# Designing a Nanobody Against a MarR Family Regulator

The target is a MarR family transcriptional regulator from Gammaproteobacteria, possibly one domain of it. Its site combines hydrophobic helix surfaces, a short strand and a tryptophan-bearing loop, with charged residues among them.

Target sequence: MLKSQDILVTLKILGFEEYSEATKVTTMRLQGRAWLDLNESAEIASSYDLDNDELVVSDEPDDFEQKDLETIRDYLGQFEATTSTGWTYRSLAKQLFISVSEANQSVKRCIAAGLLYQVGRGPVRTNRPVLYNFIRYGVGVSFYAEKGKVARGIPTSIAAPAFKTRFLSSDMPPVWPCARGTVKGVAIPPIYKSVVKAVMIDSWLYDQLALIDIFRIGTAREREEVLPLLDNLRVKK

Starting nanobody: QLQLVESGGGLVQAGGSMRLSCAASRNVERYLMGWHRQAPGKQRELVAKILLVYILYADSVKGRFTISRDNTKNTVYLQMNSLKVEDTAVYYCAALDTSTGKDYWGQGTQVTVSS

Predicted structure:
């Protein structure tokens, strides 16, 4: 049976395919070195209140464990890409903040459901038409979200950064709850619990997960507005 | 194409404070934003970086510098306090698209700390 975790896994695997098709390894390697500091110490920083020019101290629990912060630091400091669609269950699990066992079972479910496919011993690939149809017509029914209370978090759905030029600003934007978030809004449960961690190291994945939330909680007009963006999942431009 | 323009640099006495601004031509909320600096005769070094809720500082500036952003203005800031002569450098704003690995750089702003 398909689980909400499987949508996260399928999108991540599609992201690996996008890098291979782009063939941008040399550029990314050079740019990644500019952002590396081998002597950096990972630390958690307080929010800064620009209106009052002071640090904001929060008593809210931290969603991130120290090992999560180390993983984020390592990927952002050692950002490298390969010339292939290569990924391992270990690397997939690490980048999605799930166990290797969960990653393995998710890929098996995705193949059985037709979201992923594998020909012989070839690489696992995304079934783009199936994924497109499920996001457009299925995700809002199968993985609907109820709006929660006011919370601080990371903007999603129509409020995500990728969509700011398409939609009017709101006093209460939809957010994934996150204690470190600086945006106050209406809580939207992420499609899977590790989303807030996974988007820290993958901005493309962030855009896709926010897009999915438009199909989970958006109006018919909002969904129609972003159909051209969803088409990019079906056909590589 | 993303354009970044730094401002706020200048001359300041040791112990003083200064705020740098980086205006972006579009929303940069999902980019890894950073401040780098290059002192005369030295290699460019990372000062601070921010992505969503994650922030990291170079050890040499911890406790003195604060990176922040205002997403409604597409602007990233570097608040520099307790400035030292060794903070004298050209400060560059940069953005990294973590999905493609492409980065974008501003032209830099001079910060000079006098004793």
């Amino acid at each position: 049976m398909l689980k909400s975790q499987d949508i996260l896994v399928t999108l991540k695997i599609l992201g690996f395919e996008e890098y291979s098709e782009a063939t941008k390894v040399t550029t990314m390697r050079l740019q990644g070195r500019a952002w590396l500091d081998l002597n950096e110490s990972a630390e958690i920083a307080s929010s800064y209140d620009l209106d009052n020019d002071e640090l904001v101290v929060s008593d809210e629990p931290d969603d991130f464990e120290q090992k999560d912060l180390e993983t984020i630091r390592d990927y952002l400091g050692q950002f490298e890409a390969t010339t292939s669609t290569g990924w391992t269950y270990r690397s997939l699990a690490k980048q999605l903040f799930i166990s290797v066992s969960e990653a393995n079972q998710s890929v098996k479910r995705c193949i059985a459901a037709g979201l992923l496919y594998q020909v012989g011993r070839g690489p696992v690939r995304t079934n783009r038409p199936v994924l497109y149809n499920f996001i457009r017509y299925g995700v809002g029914v199968s993985f609907y979200a109820e709006k929660g209370k006011v919370a601080r978090g990371i903007p999603t759905s129509i409020a995500a950064p990728a969509f700011k030029t398409r939609f009017l600003s709101s006093d209460m934007p939809p957010v994934w709850p996150c204690a470190r978030g600086t945006v106050k809004g209406v809580a939207i449960p992420p499609i899977y619990k590790s989303v807030v961690k996974a988007v820290m190291i993958d901005s493309w994945l962030y855009d896709q997960l926010a897009l999915i939330d438009i199909f989970r909680i958006g109006t018919a007009r909002e969904r129609e507005e972003v159909l051209p963006l969803l088409d990019n999942l079906r056909v590589k431009k | 194409q993303l354009q970044l323009v730094e401002s706020g640099g200048g001359l300041v006495q040791a112990g003083g404070s200064m705020r740098l601004s980086c205006a972006a031509s579009r929303n940069v909320e999902r980019y890894l934003m950073g401040w780098h600096r290059q002192a005369p005769g030295k290699q460019r070094e990372l000062v601070a970086k921010i992505l969503l809720v994650y922030i990291l500082y170079a050890d040499s500036v911890k406790g003195r510098f604060t990176i922040s952003r205002d997403n409604t203005k597409n602007t990233v800031y570097l608040q520099m306090n307790s400035l030292k002569v060794e903070d004298t450098a050209v400060y560059y704003c940069a953005a990294l698209d973590t999905s493609t690995g492409k980065d974008y750089w501003g032209q830099g702003t001079q910060v000079t700390v006098s004793s």

Every structure and outcome here is a computed prediction, not an experimental measurement. Residues are numbered sequentially, not by an antibody scheme. Each candidate carries substitutions in the nanobody and is compared with the template, the best design so far.

## 1. Tyr54→Trp

Does binding survive Tyr54→Trp intact?

Result: No, it is predicted to weaken. In CDR2, Tyr54 rests against target Ile72, Arg73, Leu76 and Met200. Tryptophan may be too bulky there, though the candidate yields no reliable pose to inspect. The template keeps tyrosine.

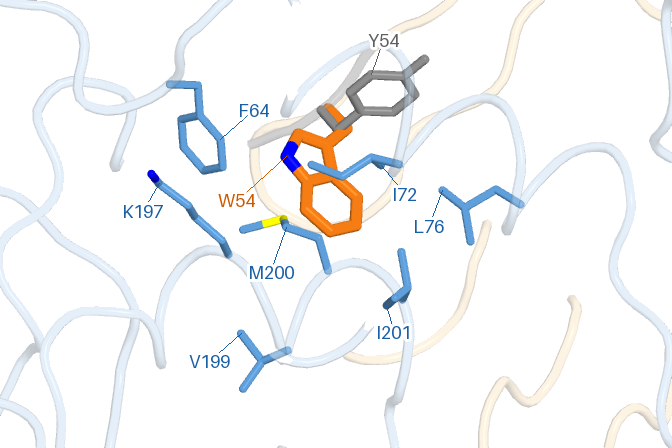
Tyr54→Trp overlaid on the template's pose near target Ile72, Leu76 and Met200, with the old side chain gray, the new one orange and target residues blue. The close-ups each come from a single predicted structure, whose polar contacts are dashed; the text goes by what most predictions agree on, which may be fewer bonds.

## 2. Glu29→Asp

How does Glu29→Asp look for binding?

Result: Poor; modelled binding deteriorates. Glu29 in CDR1 touches target Pro161 and forms a salt bridge with target Lys164. Aspartate keeps the charge but is one carbon shorter, so it may not reach, although its placement is uncertain. Glutamate stays.

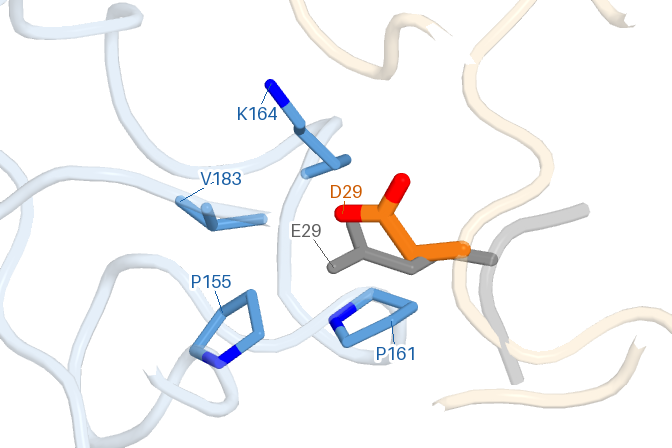
Glu29→Asp beside target Pro161 and Lys164.

## 3. Arg30→Glu

Does Arg30→Glu make the nanobody bind better?

Result: No, it is predicted to bind worse. Arg30 in CDR1 lies against target Ser203 and forms a salt bridge with target Asp207. No dependable pose emerges for glutamate, but reversing the charge plausibly turns attraction into repulsion. Arginine stays.

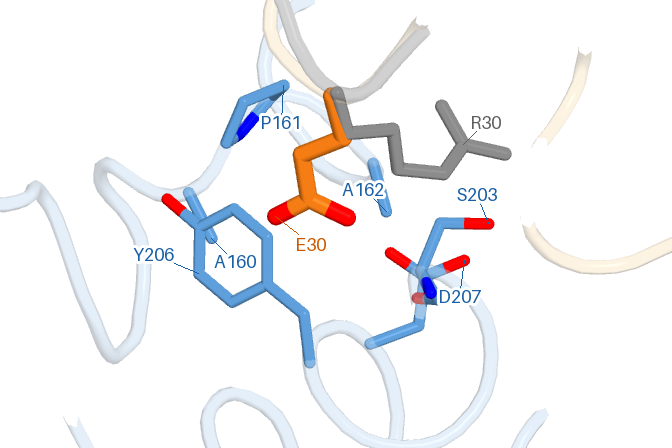
Arg30→Glu overlaid on the template's pose near target Ser203 and Asp207.

## 4. Tyr54→Ile + Gly101→Arg

Is the Tyr54→Ile + Gly101→Arg candidate a stronger binder?

Result: Yes, it is predicted to be far stronger. Ile54 retains target Ile72 and Met200 as neighbors, trading the target's Arg73 and Leu76 for Phe64. In CDR3, Gly101 only grazes the target, whereas Arg101 hydrogen-bonds to the backbone of target Phe79.

The pose also shifts: nanobody Leu56 meets target Arg73, and nanobody Ser99 gains hydrogen bonds to target Asp202 and Ser203. A snugger hydrophobic fit and arginine's reach may both help, but their effects cannot be separated. Both substitutions enter the template.

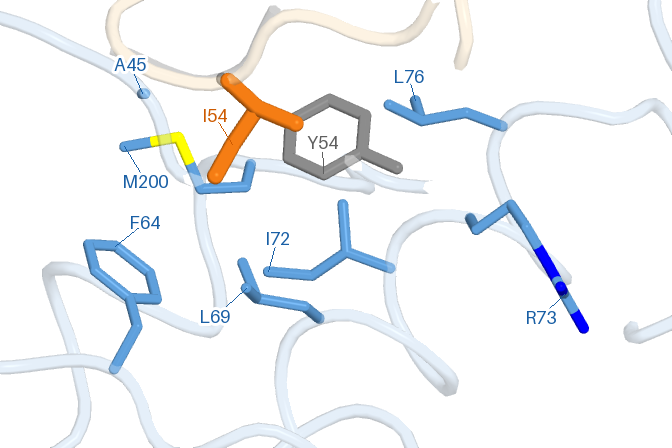
Tyr54→Ile among target Phe64, Ile72, Leu76 and Met200.

## 5. Gly34→Ser

Would Gly34→Ser hurt how the nanobody sticks to the target?

Result: Yes, it is predicted to hurt badly. Gly34 in CDR1 just brushes target Trp35. Having no side chain, it may leave room for that ring, which even serine could crowd. The candidate gives no trustworthy pose to confirm this, and glycine stays.

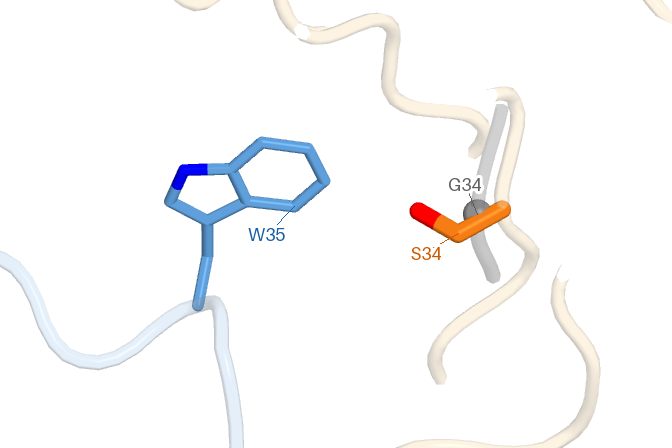
Gly34→Ser next to target Trp35.

## 6. Leu52→Ile + Leu96→Ile

Does binding survive Leu52→Ile + Leu96→Ile intact?

Result: No, predicted binding weakens sharply. In CDR2, Ile52 keeps the target's Val199, Met200 and Tyr206 and adds its Ile154. In CDR3, Ile96 meets target Trp35 as leucine does. These contacts do not explain the loss, and neither substitution can be blamed alone. Both leucines stay.

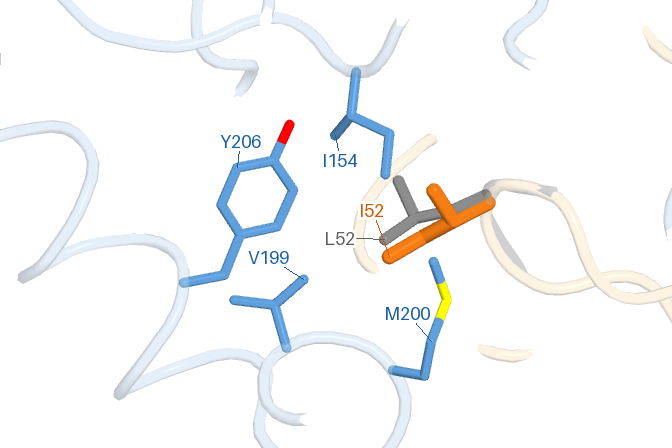
Leu52→Ile with target Ile154, Val199, Met200 and Tyr206.

## 7. Thr100→Trp

How does Thr100→Trp look for binding?

Result: Unremarkable, with computed binding about unchanged. Thr100 in CDR3 leans on target Tyr19, while tryptophan only skims target Met28. Hydrogen bonds to target Ser203 are lost, perhaps offset by new contacts such as nanobody Arg101 with target Tyr19. The template keeps threonine.

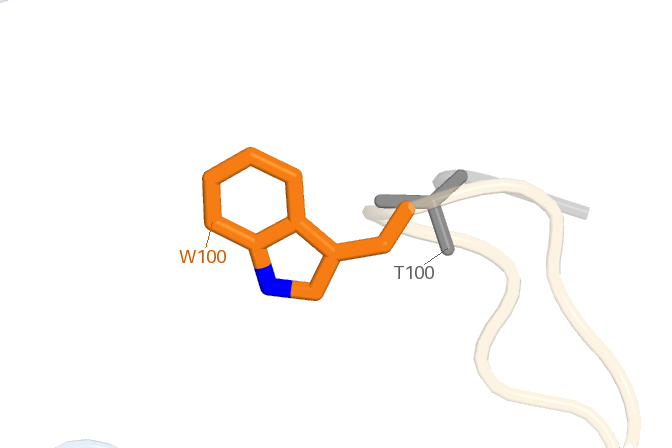
Thr100→Trp with the template overlaid on the candidate's pose and no target residue near enough to draw.

## 8. Leu51→Tyr

Does Leu51→Tyr make the nanobody bind better?

Result: Yes, predicted binding goes up. Leu51 in CDR2 touches only target Met200, while tyrosine also reaches target Leu76 and Ser203. The ring probably fills the space between these helices better, outweighing lost CDR3 hydrogen bonds to target Asp202 and Ser203. Tyr51 joins the template.

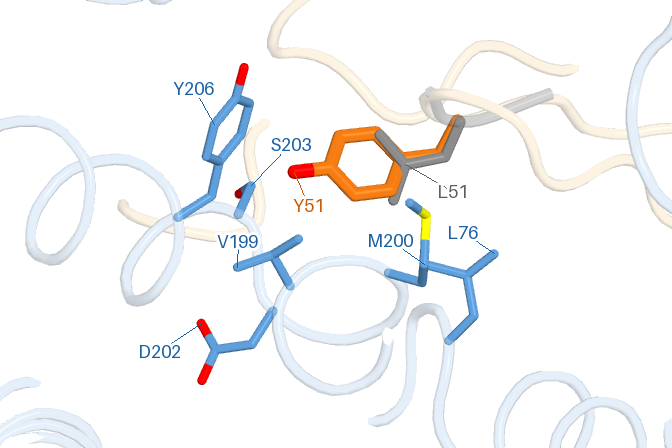
Leu51→Tyr among target Leu76, Met200 and Ser203.

## 9. Ile54→Trp

Is the Ile54→Trp candidate a stronger binder?

Result: No, it is predicted to be much weaker. Tryptophan keeps isoleucine's target partners, Ile72 and Met200, and adds others, including Ile44, Phe64 and Leu69. However, nanobody Lys49 loses its salt bridge with target Glu40 and its hydrogen bond to target Trp35. The large ring seems to fit only at the expense of neighboring interactions. Isoleucine stays.

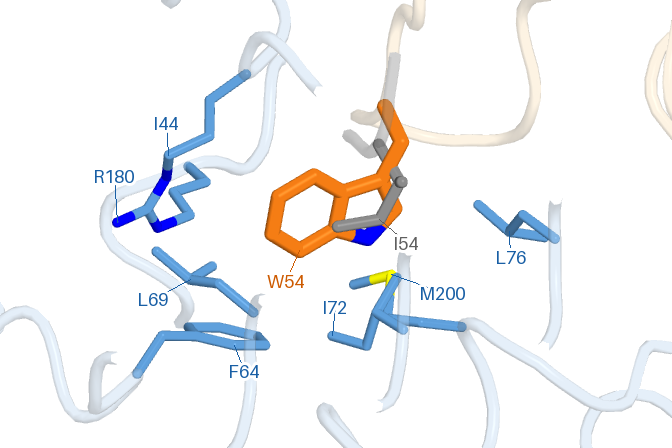
Ile54→Trp among target Ile44, Phe64, Leu69, Ile72 and Met200.

## 10. Lys49→Val

Would Lys49→Val hurt binding?

Result: Yes, it is expected to hurt. Lys49 in CDR2 pairs with target Glu40 and hydrogen-bonds to the backbones of target Trp35 and Leu76. Short, nonpolar valine makes no lasting contact, which likely explains the decline. The backbone bond between nanobody Tyr57 and target Ser41 also disappears. Lysine stays.

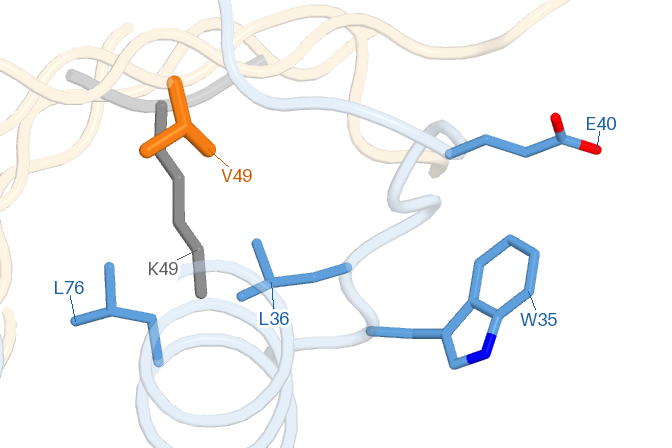
Lys49→Val near target Trp35, Glu40 and Leu76.

## 11. Thr98→Leu

Does binding survive Thr98→Leu intact?

Result: Yes, and it is predicted to improve. Thr98 in CDR3 hydrogen-bonds to target Ser203. Leucine instead nestles against target Leu76, Phe79 and Ser203, while its backbone bonds to target Tyr19. Covering this largely hydrophobic patch appears to be worth more than threonine's polar contact. Leu98 joins the template.

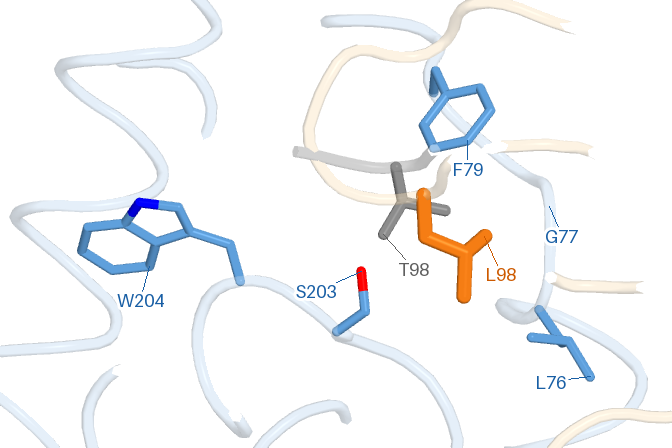
Thr98→Leu beside target Leu76, Phe79 and Ser203.

## 12. Leu56→Trp

How does Leu56→Trp look for binding?

Result: Very poor; modelled binding deteriorates greatly. Leu56 in CDR2 sits among target Glu40, Ser41, Ala42 and Arg73. Tryptophan gives up target Ser41 and Arg73 for target Leu76, which loses its links to nanobody Lys49 and Tyr51. The ring may be displacing useful neighbors. Leucine stays.

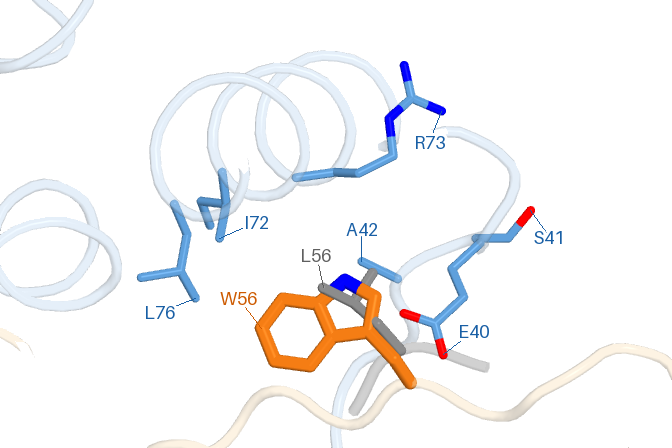
Leu56→Trp near target Glu40, Ala42, Arg73 and Leu76.

## 13. Leu32→Ala + Ile54→Leu

Does Leu32→Ala + Ile54→Leu make the nanobody bind better?

Result: No, it is predicted to bind worse. Leu32 in CDR1 spans target Trp35 and Leu76, whereas alanine scarcely reaches the latter. Leu54 adds contacts with target Ile44 and Arg180, but the pose shifts and nanobody Lys49 loses its bonds to target Trp35 and Glu40. Either substitution could be responsible, and neither is kept.

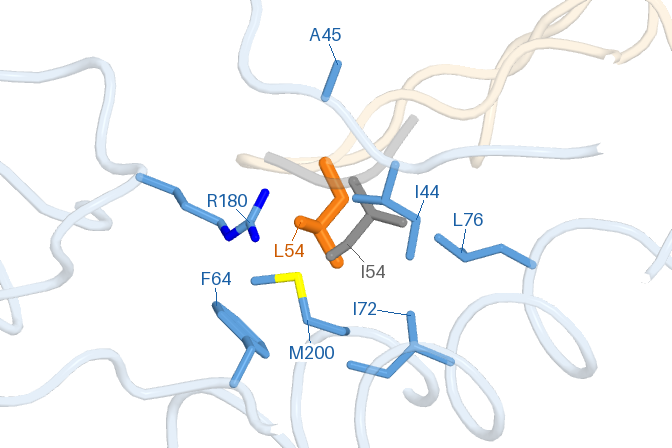
Ile54→Leu among target Ile44, Ile72, Arg180 and Met200.

## 14. Ile55→Thr

Is the Ile55→Thr candidate a stronger binder?

Result: No, it is predicted to bind about as well. Either residue at this CDR2 position touches target Ala45 and pairs backbone to backbone with target Glu43, to which threonine adds a hydrogen bond. The backbone pairing probably matters more than the side chain. The template keeps isoleucine.

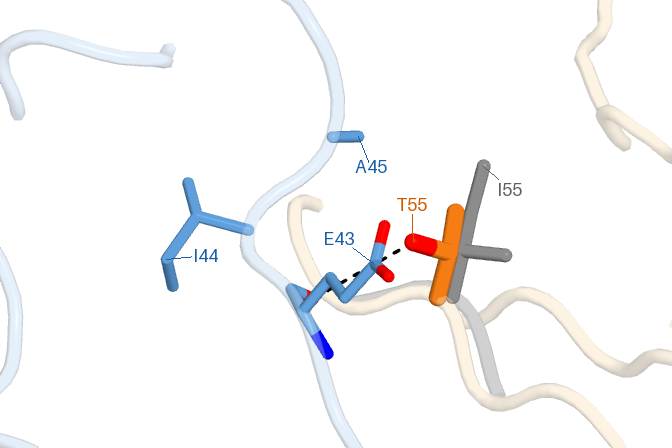
Ile55→Thr alongside target Glu43, Ile44 and Ala45.

## 15. Lys49→Trp + Arg101→Met

Would Lys49→Trp + Arg101→Met hurt binding?

Result: Yes, it is predicted to hurt severely. Trp49 touches target Leu38 and Leu76 but lacks lysine's salt bridge and hydrogen bonds. Arg101 lies against target Tyr19, Thr27 and Phe79, while methionine meets only target Thr26. Given the outcome of Lys49→Val, losing lysine probably contributes, but methionine's share is unknown. Neither is kept.

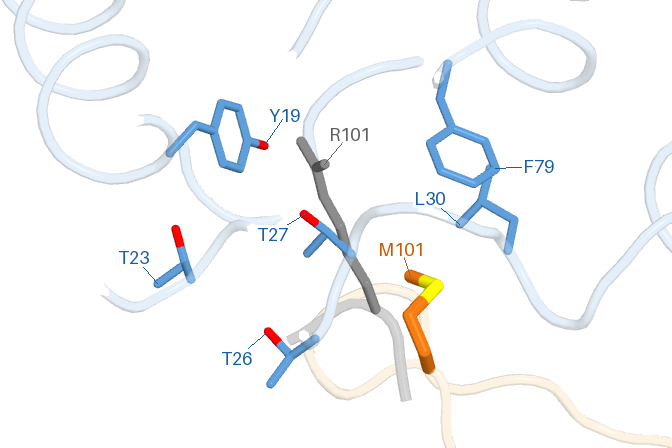
Arg101→Met near target Tyr19, Thr26, Thr27 and Phe79.

## What the target wants from a binder

The best design overall is candidate 11, carrying Leu51→Tyr + Tyr54→Ile + Thr98→Leu + Gly101→Arg. It is predicted to bind far better than the starting nanobody, with a confidently modelled interface.

Final sequence: QLQLVESGGGLVQAGGSMRLSCAASRNVERYLMGWHRQAPGKQRELVAKIYLVIILYADSVKGRFTISRDNTKNTVYLQMNSLKVEDTAVYYCAALDLSTRKDYWGQGTQVTVSS

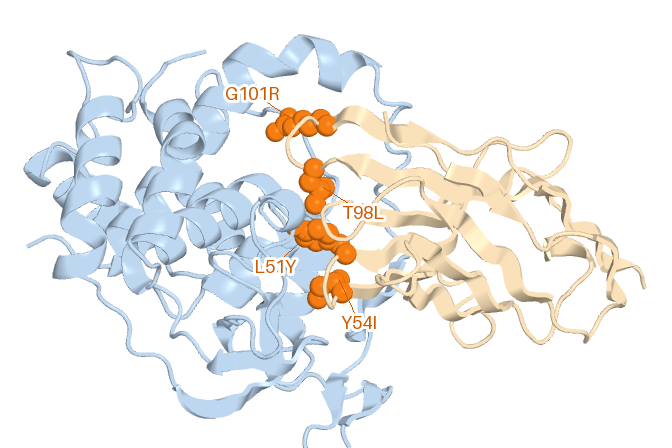
The whole final complex, with the target pale blue, the nanobody pale orange and side chains that differ from the start as orange spheres.

The predictions favor hydrophobic side chains fitted to the target's helices: nanobody Tyr51 between target Leu76 and Met200, and nanobody Leu98 against target Leu76 and Phe79. Compact Ile54 and long, polar Arg101 are favored together in the binder. Around target Trp35, the preferred arrangement is nanobody Gly34 with Leu32 and Leu96, although those leucines, like Leu52, are tested only in paired substitutions.

The predictions also favor long, charged side chains, with nanobody Glu29, Arg30 and Lys49 facing target Lys164, Asp207 and Glu40, respectively. The CDR2 backbone pairs with the target's strand, and the nanobody tolerates threonine at position 55 and tryptophan at 100.

In the binder, they argue against tryptophan at 54 or 56, serine at 34, isoleucine at both 52 and 96, and shortening, reversing or removing the salt-bridging side chains. A larger residue that touches more of the target can still lower predicted binding when its neighbors lose their own contacts.